Changing a minibinder against a putative Frankia response regulator, one mutant at a time

What is the target? It is a putative two-component system response regulator from Frankia, and the sequence used here may be one domain of it. Proteins of this family relay signals inside bacteria, typically through phosphorylation of an aspartate. The binder is a minibinder of 91 residues. All structures and all binding outcomes described here are computed; none has been measured, and whether any of these designs really binds is unknown.

Target sequence: MDAPTALVVDDNEMLRALLGRILCAEGFRVSAAGSVEEALLLDAAAHDVLLIDLRLGGRSGADLIDELRRIDPAVTARCLVLTGAAGLDPVPAGLPVVTKPFTADELVAAVREVLRVDRGHGADRRHEADRRHEADGGYEADGGYGADGG

Starting binder sequence: MSKKEIFREVVRILAKEGLKPEEYERLGKKLVRRRLASVAARYGAEPMSEDDTDELAEFIDGLRSAAEEGFRLTVRLALDFFDDWYEEVTQ

The two are predicted to dock like this:
Amino acid sequence: MDAPTALVVDDNEMLRALLGRILCAEGFRVSAAGSVEEALLLDAAAHDVLLIDLRLGGRSGADLIDELRRIDPAVTARCLVLTGAAGLDPVPAGLPVVTKPFTADELVAAVREVLRVDRGHGADRRHEADRRHEADGGYEADGGYGADGG
Amino acid sequence: MSKKEIFREVVRILAKEGLKPEEYERLGKKLVRRRLASVAARYGAEPMSEDDTDELAEFIDGLRSAAEEGFRLTVRLALDFFDDWYEEVTQ
Repeated sequence: MDAPTALVVDDNEMLRALLGRILCAEGFRVSAAGSVEEALLLDAAAHDVLLIDLRLGGRSGADLIDELRRIDPAVTARCLVLTGAAGLDPVPAGLPVVTKPFTADELVAAVREVLRVDRGHGADRRHEADRRHEADGGYEADGGYGADGG
Repeated sequence: MSKKEIFREVVRILAKEGLKPEEYERLGKKLVRRRLASVAARYGAEPMSEDDTDELAEFIDGLRSAAEEGFRLTVRLALDFFDDWYEEVTQ
């Protein structure tokens, strides 16, 4: 069983290290990038969760998300946006956000929610079948949840 | 009391005080020097050198930088991170 992977994209070196330590303690294999370019070189779209700061020096984190969306449209289900300045950078619609200032507990809760929702699409089909009144392997999952795809 | 323990106590004190970015910019290394002197004296240790002060101030400045980016650092996390950092720099 492979540990889940996370990519932290933030231009502050110490913050990257702190976030990496937090996520490692939560069982992730963590990669870190200081820029859009570095994140792309680390194959950002291949990670289970991407934590992307909107402020990345010369380019915006939103630009990175747009690039990743072109590579793999499913990647947005795994993105978590970090934002500190209200209204200064557009927040991509529909993505979960952690607003600065934040704590380690808030970050971890947000990351776990991203993973839970993504896993839940497949797991909800199995859990719904099990919980439908004395559920066992005999029930078929119905629509209402996304197909396992991603 | 070892150098690590003295450093660690200073990190604990400063993290508990909040590592406020604007205040640390004004007081930075002087604040670290004062805290090191106070802790060393409290435990009867030799005064910390300027190299010790520089070393710890660099670490504390990094924590301040993370706080400036809006990360709210708990004392426990600061100490855990210090322990990893200290191990790394004294290998």

Where on the target does the binder sit? One part of the site is helical and mostly greasy: target Met14, Leu15, Ala17, Leu18 and Ile22, with Arg21 adding a positive charge and Ala104 lying nearby on another helix. The other part is a rim of loops, with target Asn12, Lys100, Pro101, Phe102 and Thr103, beside Asp10 on a strand.

How does the starting binder meet it? Its helix 4 brings Ser65, Ala66 and Glu69 to target Asn12, Leu15 and Lys100. The loop that follows places Gly70, Phe71 and Arg72 along target Phe102, partly through hydrogen bonds between the two backbones. Helix 5 lays Leu77 and Phe81 on the greasy helix and pairs Asp84 with target Arg21. Each mutant below is built on the best design so far and compared with it.

1. Is complex formation with the target favoured or disfavoured by Phe71Glu/Leu77Tyr/Phe81Leu? Strongly disfavoured, according to the prediction, so the starting design stays the best design so far. Phe71, in the loop, touches target Leu15, Leu18, Leu19, Ile22, Phe102 and Ala104; on helix 5, Leu77 touches Ile22 and Phe81 covers Met14, Ala17, Leu18 and Arg21. The mutant has no reliable predicted placement, so its new contacts cannot be read. A likely contributor is the charge of Glu71 in a greasy pocket, though the three mutations are not separated.

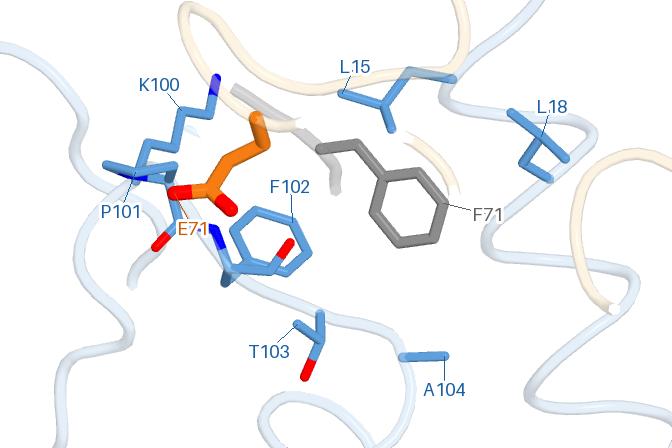
Close-up of Phe71Glu laid onto the earlier design's pose, with the old side chain gray, the new one orange and target residues Leu15, Leu18, Lys100, Pro101, Phe102, Thr103 and Ala104 blue. The close-ups each come from a single predicted structure, whose polar contacts are dashed; the text goes by what most predictions agree on, which may be fewer bonds.

2. Should the Glu69Asp variant be considered a downgrade from the best design so far? No, it is a predicted upgrade, and it becomes the best design so far. Glu69, on helix 4, rests on target Asn12 and forms a salt bridge with target Lys100. Asp69 keeps that salt bridge, touches target Leu15 instead of Asn12, and adds a hydrogen bond from its own backbone to Lys100. It also sits near the like charges of target Asp10 and Asp53, a possible cost. Perhaps the shorter acid simply fits better here while still answering the lysine.

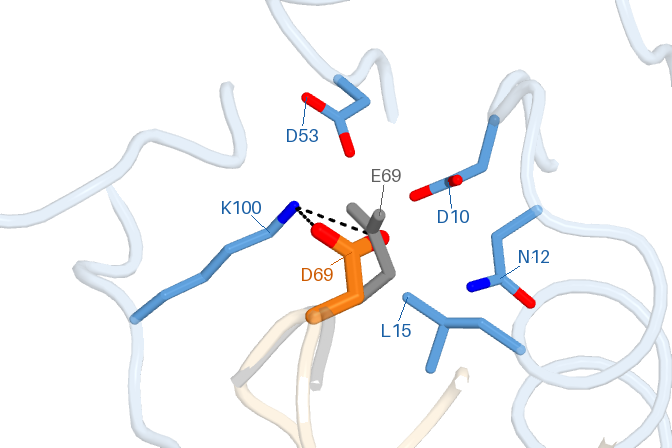
Close-up of Glu69Asp, with target residues Asp10, Asn12, Leu15, Asp53 and Lys100.

3. Does Met48Leu make the binder–target association less stable? No, stability is predicted to be about the same, and the mutation is not carried forward. Residue 48 lies in a binder loop and has no lasting contact with the target, either as methionine or as leucine. Elsewhere, binder Leu73 loses its touch on target Leu18, with no visible effect on the outcome. Swapping one greasy side chain for another away from the interface would be expected to matter little.

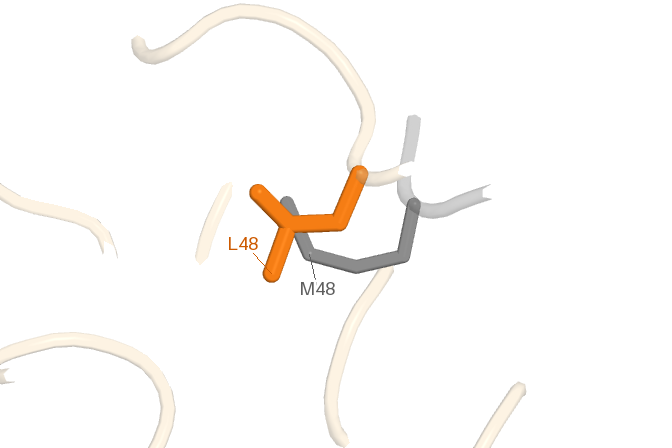
Close-up of Met48Leu, where no target residue is close enough to be drawn.

4. Does Phe81Trp/Asp84Met improve binding to the target? No, it is predicted to make binding much worse, and the best design so far is unchanged. On helix 5, Phe81 lies over target Met14, Ala17, Leu18 and Arg21, while Asp84 holds Arg21 through a salt bridge. The model does not settle on a trustworthy position for the mutant. Methionine cannot pair with the arginine's charge, which may be part of the trouble, but the larger tryptophan may be too; the two cannot be told apart.

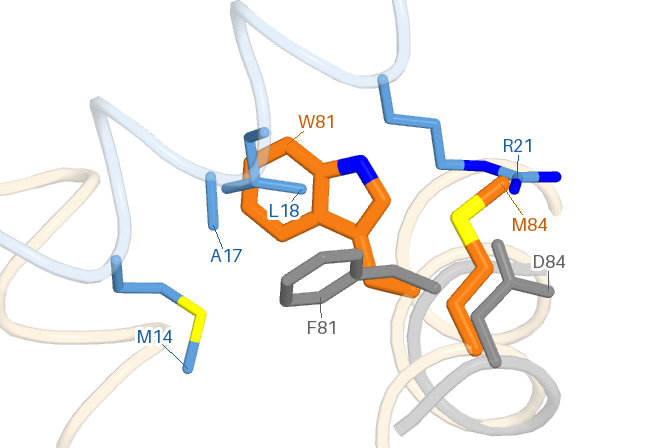
Close-up of Phe81Trp and Asp84Met laid onto the earlier design's pose, with target residues Met14, Ala17, Leu18 and Arg21.

5. Is complex formation favoured or disfavoured by Asp69Asn/Asp80Phe? Strongly disfavoured in the prediction, and neither mutation is kept. Asp69, on helix 4, has its salt bridge and backbone hydrogen bond with target Lys100 and touches Leu15; Asp80, on helix 5, touches target Arg21. With no dependable pose for the mutant, what replaces these contacts is unknown. Both mutations remove a negative charge close to a positively charged target residue, which plausibly hurts, though the share of each is open.

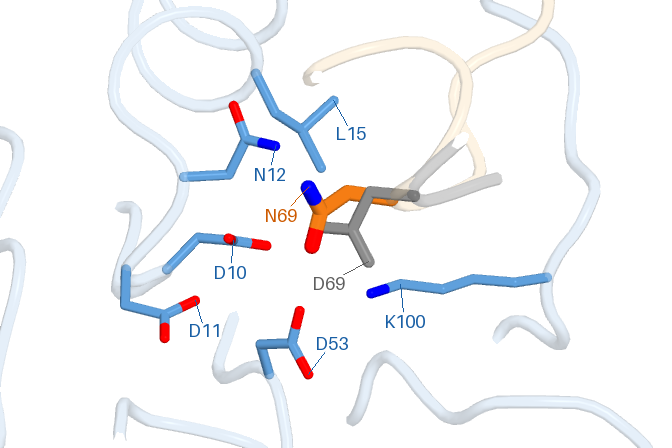
Close-up of Asp69Asn laid onto the earlier design's pose, with target residues Asp10, Asp11, Asn12, Leu15, Asp53 and Lys100.

6. Is the Leu63Gln/Arg72Tyr/Leu73Phe variant a downgrade from the best design so far? Yes, a large downgrade by prediction, and it is set aside. Leu63, on helix 4, touches target Met14. In the loop, Arg72 lies along target Pro101, Phe102 and Thr103 and shares a backbone-to-backbone hydrogen bond with Phe102, while Leu73 touches Leu18. The mutant's placement is too uncertain to interpret. Glutamine is a polar replacement beside a greasy methionine, a possible penalty, but any of the three mutations could be responsible.

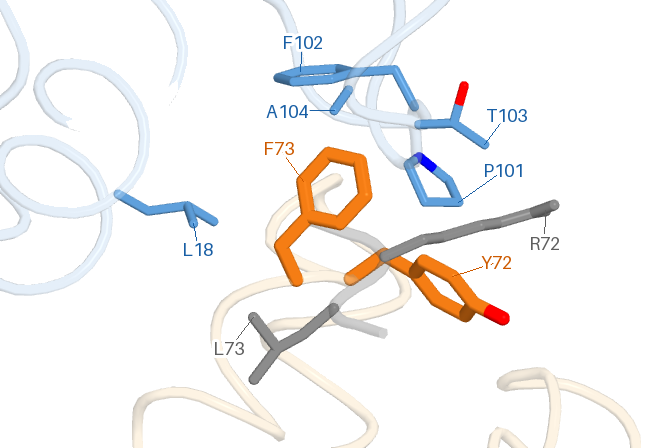
Close-up of Arg72Tyr and Leu73Phe, with target residues Leu18, Pro101, Phe102, Thr103 and Ala104.

7. Does Asp69Tyr/Arg72Leu/Leu73Ile make the association less stable? Yes, much less stable in the prediction, so the best design so far stands. Asp69 is the helix 4 residue paired with target Lys100; Arg72 and Leu73 are the loop residues beside target Phe102 and Leu18. Again the mutant has no pose firm enough to show new contacts. Tyrosine is bulkier than aspartate and cannot supply its negative charge to the lysine, which may count against it. The loop mutations remain equally open suspects.

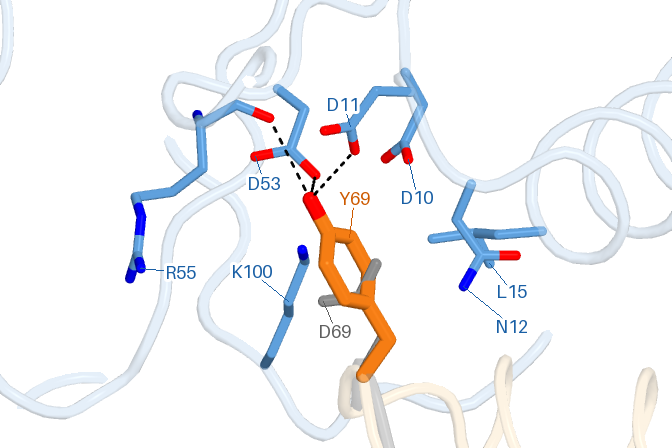
Close-up of Asp69Tyr, with target residues Asp10, Asp11, Asn12, Leu15, Asp53, Arg55 and Lys100.

8. Does Ala66Glu/Leu73Phe improve binding? No, binding is expected to be far worse, and the mutant is dropped. Ala66, on helix 4, sits snugly against target Met14 and Leu15; Leu73, in the loop, touches target Leu18. No believable arrangement emerges for the mutant. Glutamate is both larger than alanine and charged, a poor match for two greasy neighbours, so it is a reasonable suspect. Leu73Phe came along with it, however, and cannot be cleared.

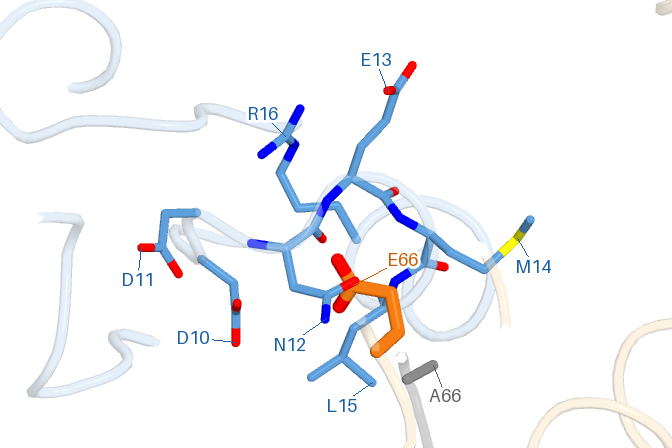
Close-up of Ala66Glu laid onto the earlier design's pose, with target residues Asp10, Asp11, Asn12, Glu13, Met14, Leu15 and Arg16.

9. Is complex formation favoured or disfavoured by Leu27Met/Phe71Leu/Arg72Val? Favoured, the prediction says, and all three mutations are carried forward. Residue 27, on helix 2, has no steady target contact before or after. In the loop, Leu71 still covers target Leu15, Leu18, Ile22 and Phe102, giving up Leu19 and Ala104. Val72 keeps the backbone hydrogen bond with Phe102 and its touch on Phe102 and Thr103, but leaves Pro101. The contacts are fewer, so they do not explain the gain; they show only that smaller greasy side chains are tolerated here.

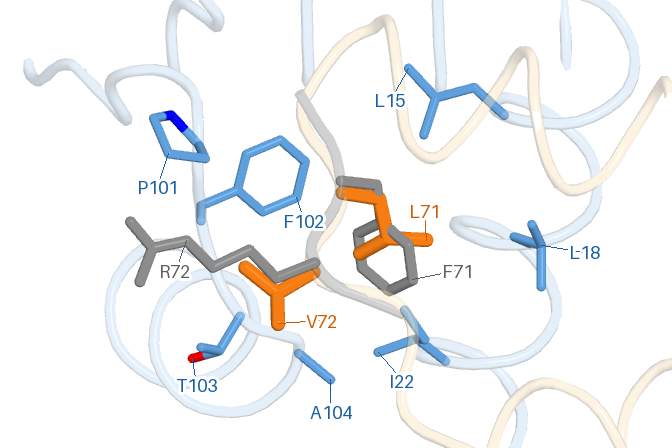
Close-up of Phe71Leu and Arg72Val, with target residues Leu15, Leu18, Ile22, Pro101, Phe102, Thr103 and Ala104.

10. Should Leu71Phe/Val72Ser/Phe81Met be considered a downgrade? Yes, a large one as modelled, and the best design so far keeps Leu71, Val72 and Phe81. This time the pose is readable. Phe71 regains target Leu19 and Ala104. Ser72 keeps the backbone pairing and adds a side-chain hydrogen bond to the backbone of target Phe102, but no longer rests on that residue. Met81, on helix 5, loses target Met14, which binder Leu63 now touches. Less greasy cover from residues 72 and 81 may contribute, yet the contacts hardly account for so large a drop.

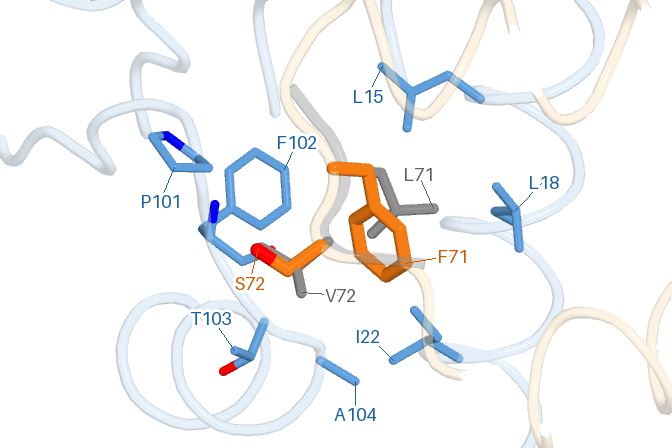
Close-up of Leu71Phe and Val72Ser, with the old binder laid onto the new pose and target residues Leu15, Leu18, Ile22, Pro101, Phe102, Thr103 and Ala104.

11. Does Ala66Gly/Asp69Ser/Asp84Ser make the association less stable? Yes, less stable by prediction, and the mutant is not kept. On helix 4, Gly66 only grazes target Met14, Leu15 and Leu18, where Ala66 sat firmly on the first two. Ser69 keeps the hydrogen bonds to target Asn12 and, through its backbone, Lys100. On helix 5, Ser84 loses the salt bridge with target Arg21, although binder Glu88 picks one up. Lost side-chain bulk and lost charge both offer plausible reasons, and the mutations are not separated.

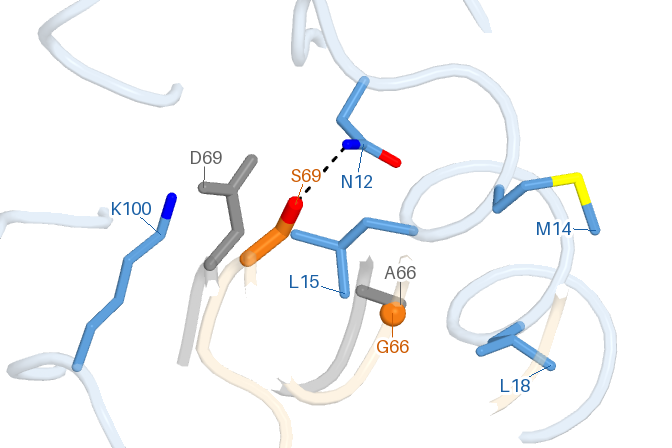
Close-up of Asp69Ser and Ala66Gly, with target residues Asn12, Met14, Leu15, Leu18 and Lys100.

12. Does Pro21Ser/Glu55Leu improve binding to the target? Yes, in the prediction, and both mutations join the best design so far. Residue 21 lies in a loop and residue 55 on helix 4, and neither has a steady target contact before or after. The one change seen at the interface is a loss: binder Phe59 no longer touches target Met14. The contacts therefore leave the improvement unexplained.

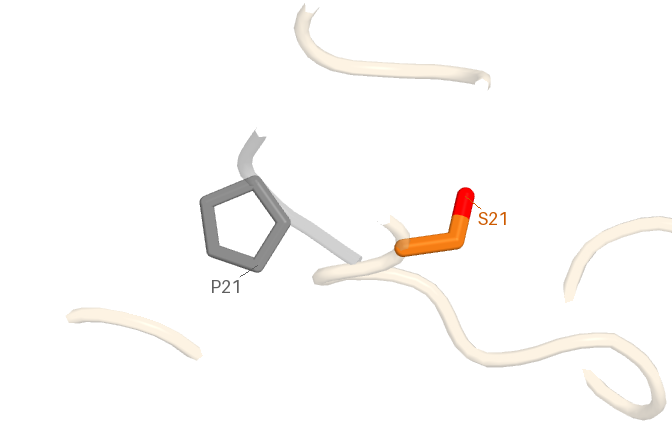
Close-up of Pro21Ser, with the old binder laid onto the new pose and no target residue close enough to be drawn.

13. Is complex formation favoured or disfavoured by Gly62Phe/Ala66Trp/Val72Leu? Strongly disfavoured, as computed, and the best design so far is retained. Gly62 and Ala66 share helix 4: the first just reaches target Met14, the second lies against Met14 and Leu15. Val72, in the loop, pairs with target Phe102 and touches Thr103. The mutant's pose cannot be trusted. Two small helix residues become large aromatic ones, so crowding is a fair guess, without saying which mutation matters most.

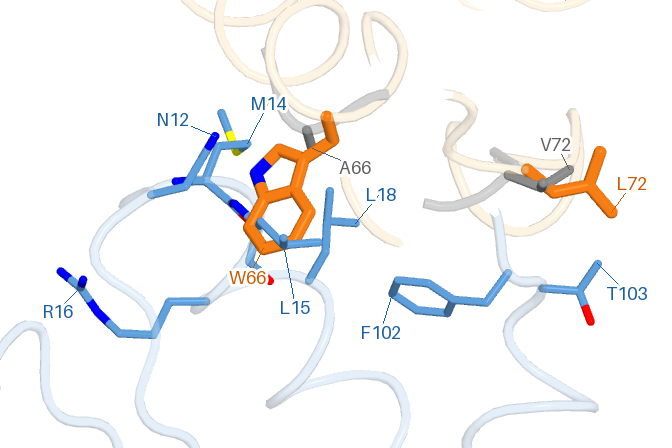
Close-up of Ala66Trp and Val72Leu laid onto the earlier design's pose, with target residues Asn12, Met14, Leu15, Arg16, Leu18, Phe102 and Thr103.

14. Is the Leu63Tyr/Leu77Glu variant a downgrade from the best design so far? Yes, by a wide margin in the prediction, and it goes no further. Leu77, on helix 5, rests on target Ile22; Glu77 loses that contact and comes close to target Asp105, a like charge. Residue 63, on helix 4, touches the target only lightly in either form. Binder Phe81 also loses target Ala17, while Asp69 gains a touch on Asn12. The misplaced negative charge is the likeliest reason, though Leu63Tyr is not ruled out.

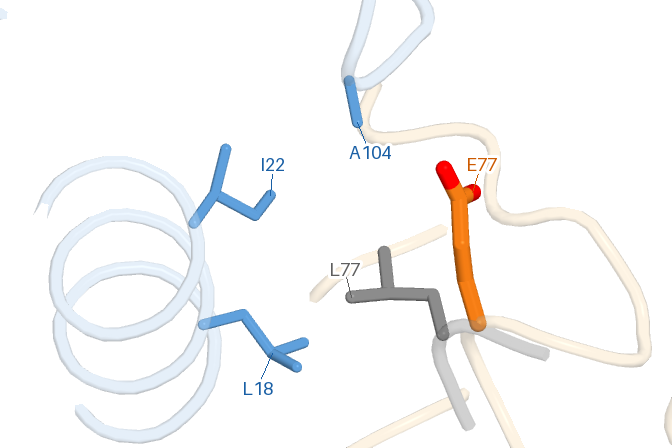
Close-up of Leu77Glu, with target residues Leu18, Ile22 and Ala104.

15. Does Ala66Val/Val72Ser make the association less stable? Yes, less stable by prediction, so Ala66 and Val72 remain. Val66, on helix 4, actually adds target Leu18 to Met14 and Leu15. Ser72, in the loop, keeps its backbone hydrogen bond with target Phe102 but rests only on Thr103. Nearby, binder Ser65 loses its backbone hydrogen bond to target Asn12, and Asp69 loses Leu15. The polar serine giving up greasy contact with Phe102 may matter, but the pair is not separated.

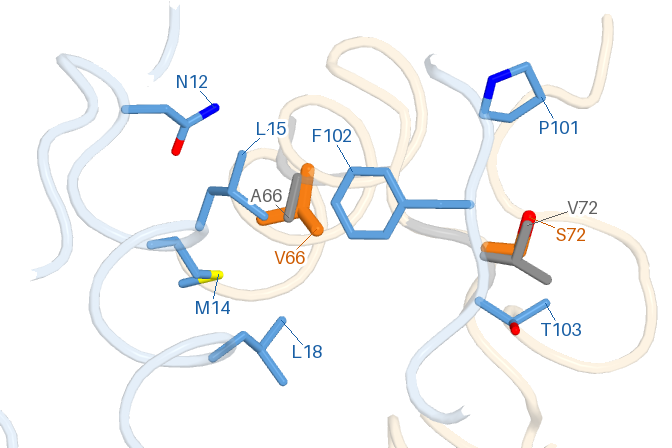
Close-up of Ala66Val and Val72Ser, with target residues Asn12, Met14, Leu15, Leu18, Pro101, Phe102 and Thr103.

16. Does Ala15Met/Tyr24Phe/Ala78Val improve binding? Yes, it is predicted to, and the three mutations are carried forward. They sit on helices 1, 2 and 5, and none has a steady target contact in either form. Around them, binder Phe59 regains target Met14, while Asp69 loses Leu15 and its salt bridge with Lys100 but also moves away from the like charge of Asp53. These mixed changes do not explain the gain.

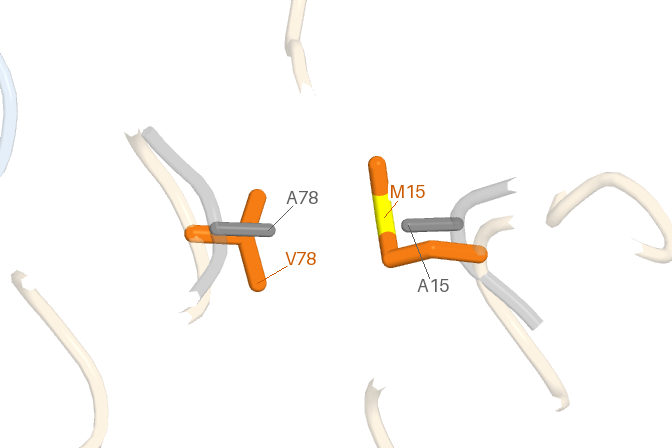
Close-up of Ala15Met and Ala78Val, where no target residue is close enough to be drawn.

17. Is complex formation favoured or disfavoured by Phe59Tyr? Neither; formation is expected to be essentially unaffected, and Phe59 stays. Residue 59, on helix 4, touches target Met14 both as phenylalanine and as tyrosine. Both are aromatic and similar in size, which fits the unchanged outcome.

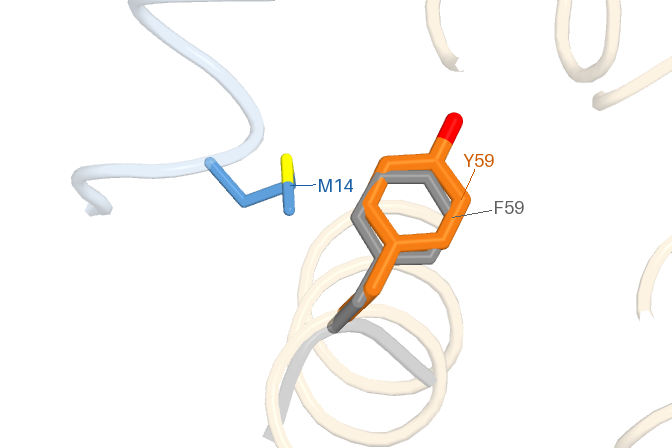
Close-up of Phe59Tyr, with target residue Met14.

Which design is the overall best? It is the mutant that added Ala15Met/Tyr24Phe/Ala78Val, on top of Glu69Asp, Leu27Met/Phe71Leu/Arg72Val and Pro21Ser/Glu55Leu. Its predicted binding is far better than that of the starting design, and its modelled interface is confident.

Final binder sequence: MSKKEIFREVVRILMKEGLKSEEFERMGKKLVRRRLASVAARYGAEPMSEDDTDLLAEFIDGLRSAAEDGLVLTVRLVLDFFDDWYEEVTQ

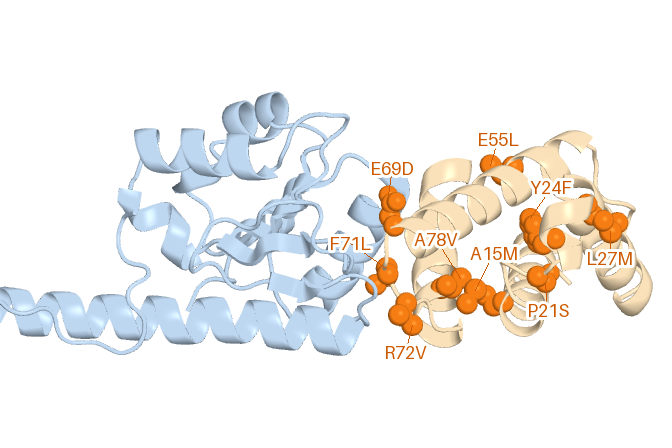
The whole final complex, with the target pale blue, the binder pale orange and the side chains that differ from the start shown as orange spheres.

What does this target want from a binder? The predictions favor greasy side chains over the target's helix: leucine at binder positions 71 and 77 and phenylalanine at 81. Phe71 also served in the starting design, but mutants with glutamate at 71 or 77, or with tryptophan, leucine or methionine at 81, all fared worse, always in company with other mutations. Position 66 favors alanine, small enough to sit against target Met14 and Leu15; glycine, valine, glutamate and tryptophan each appeared only in losing combinations.

Where does charge help? Aspartate at 69 is the clearest case, since it beat glutamate on its own; asparagine, serine and tyrosine there came only in losing mutants. Its lasting feature is the backbone hydrogen bond to target Lys100, as the salt bridge is absent from the final model. Aspartate at 84, facing target Arg21, is also favored, with methionine and serine in losing combinations.

And the loop? Gly70 and residue 72 pair with the backbone of target Phe102. Valine at 72 belongs to the best design and arginine served earlier, while serine, leucine and tyrosine fell in losing groups. What should be avoided, then, is negative charge among the greasy contacts, bulk at position 66, and loss of the acids facing Lys100 and Arg21. Finally, some predicted gains came from groups of mutations with no steady target contact, or with fewer contacts than before, so contacts alone do not tell the whole story.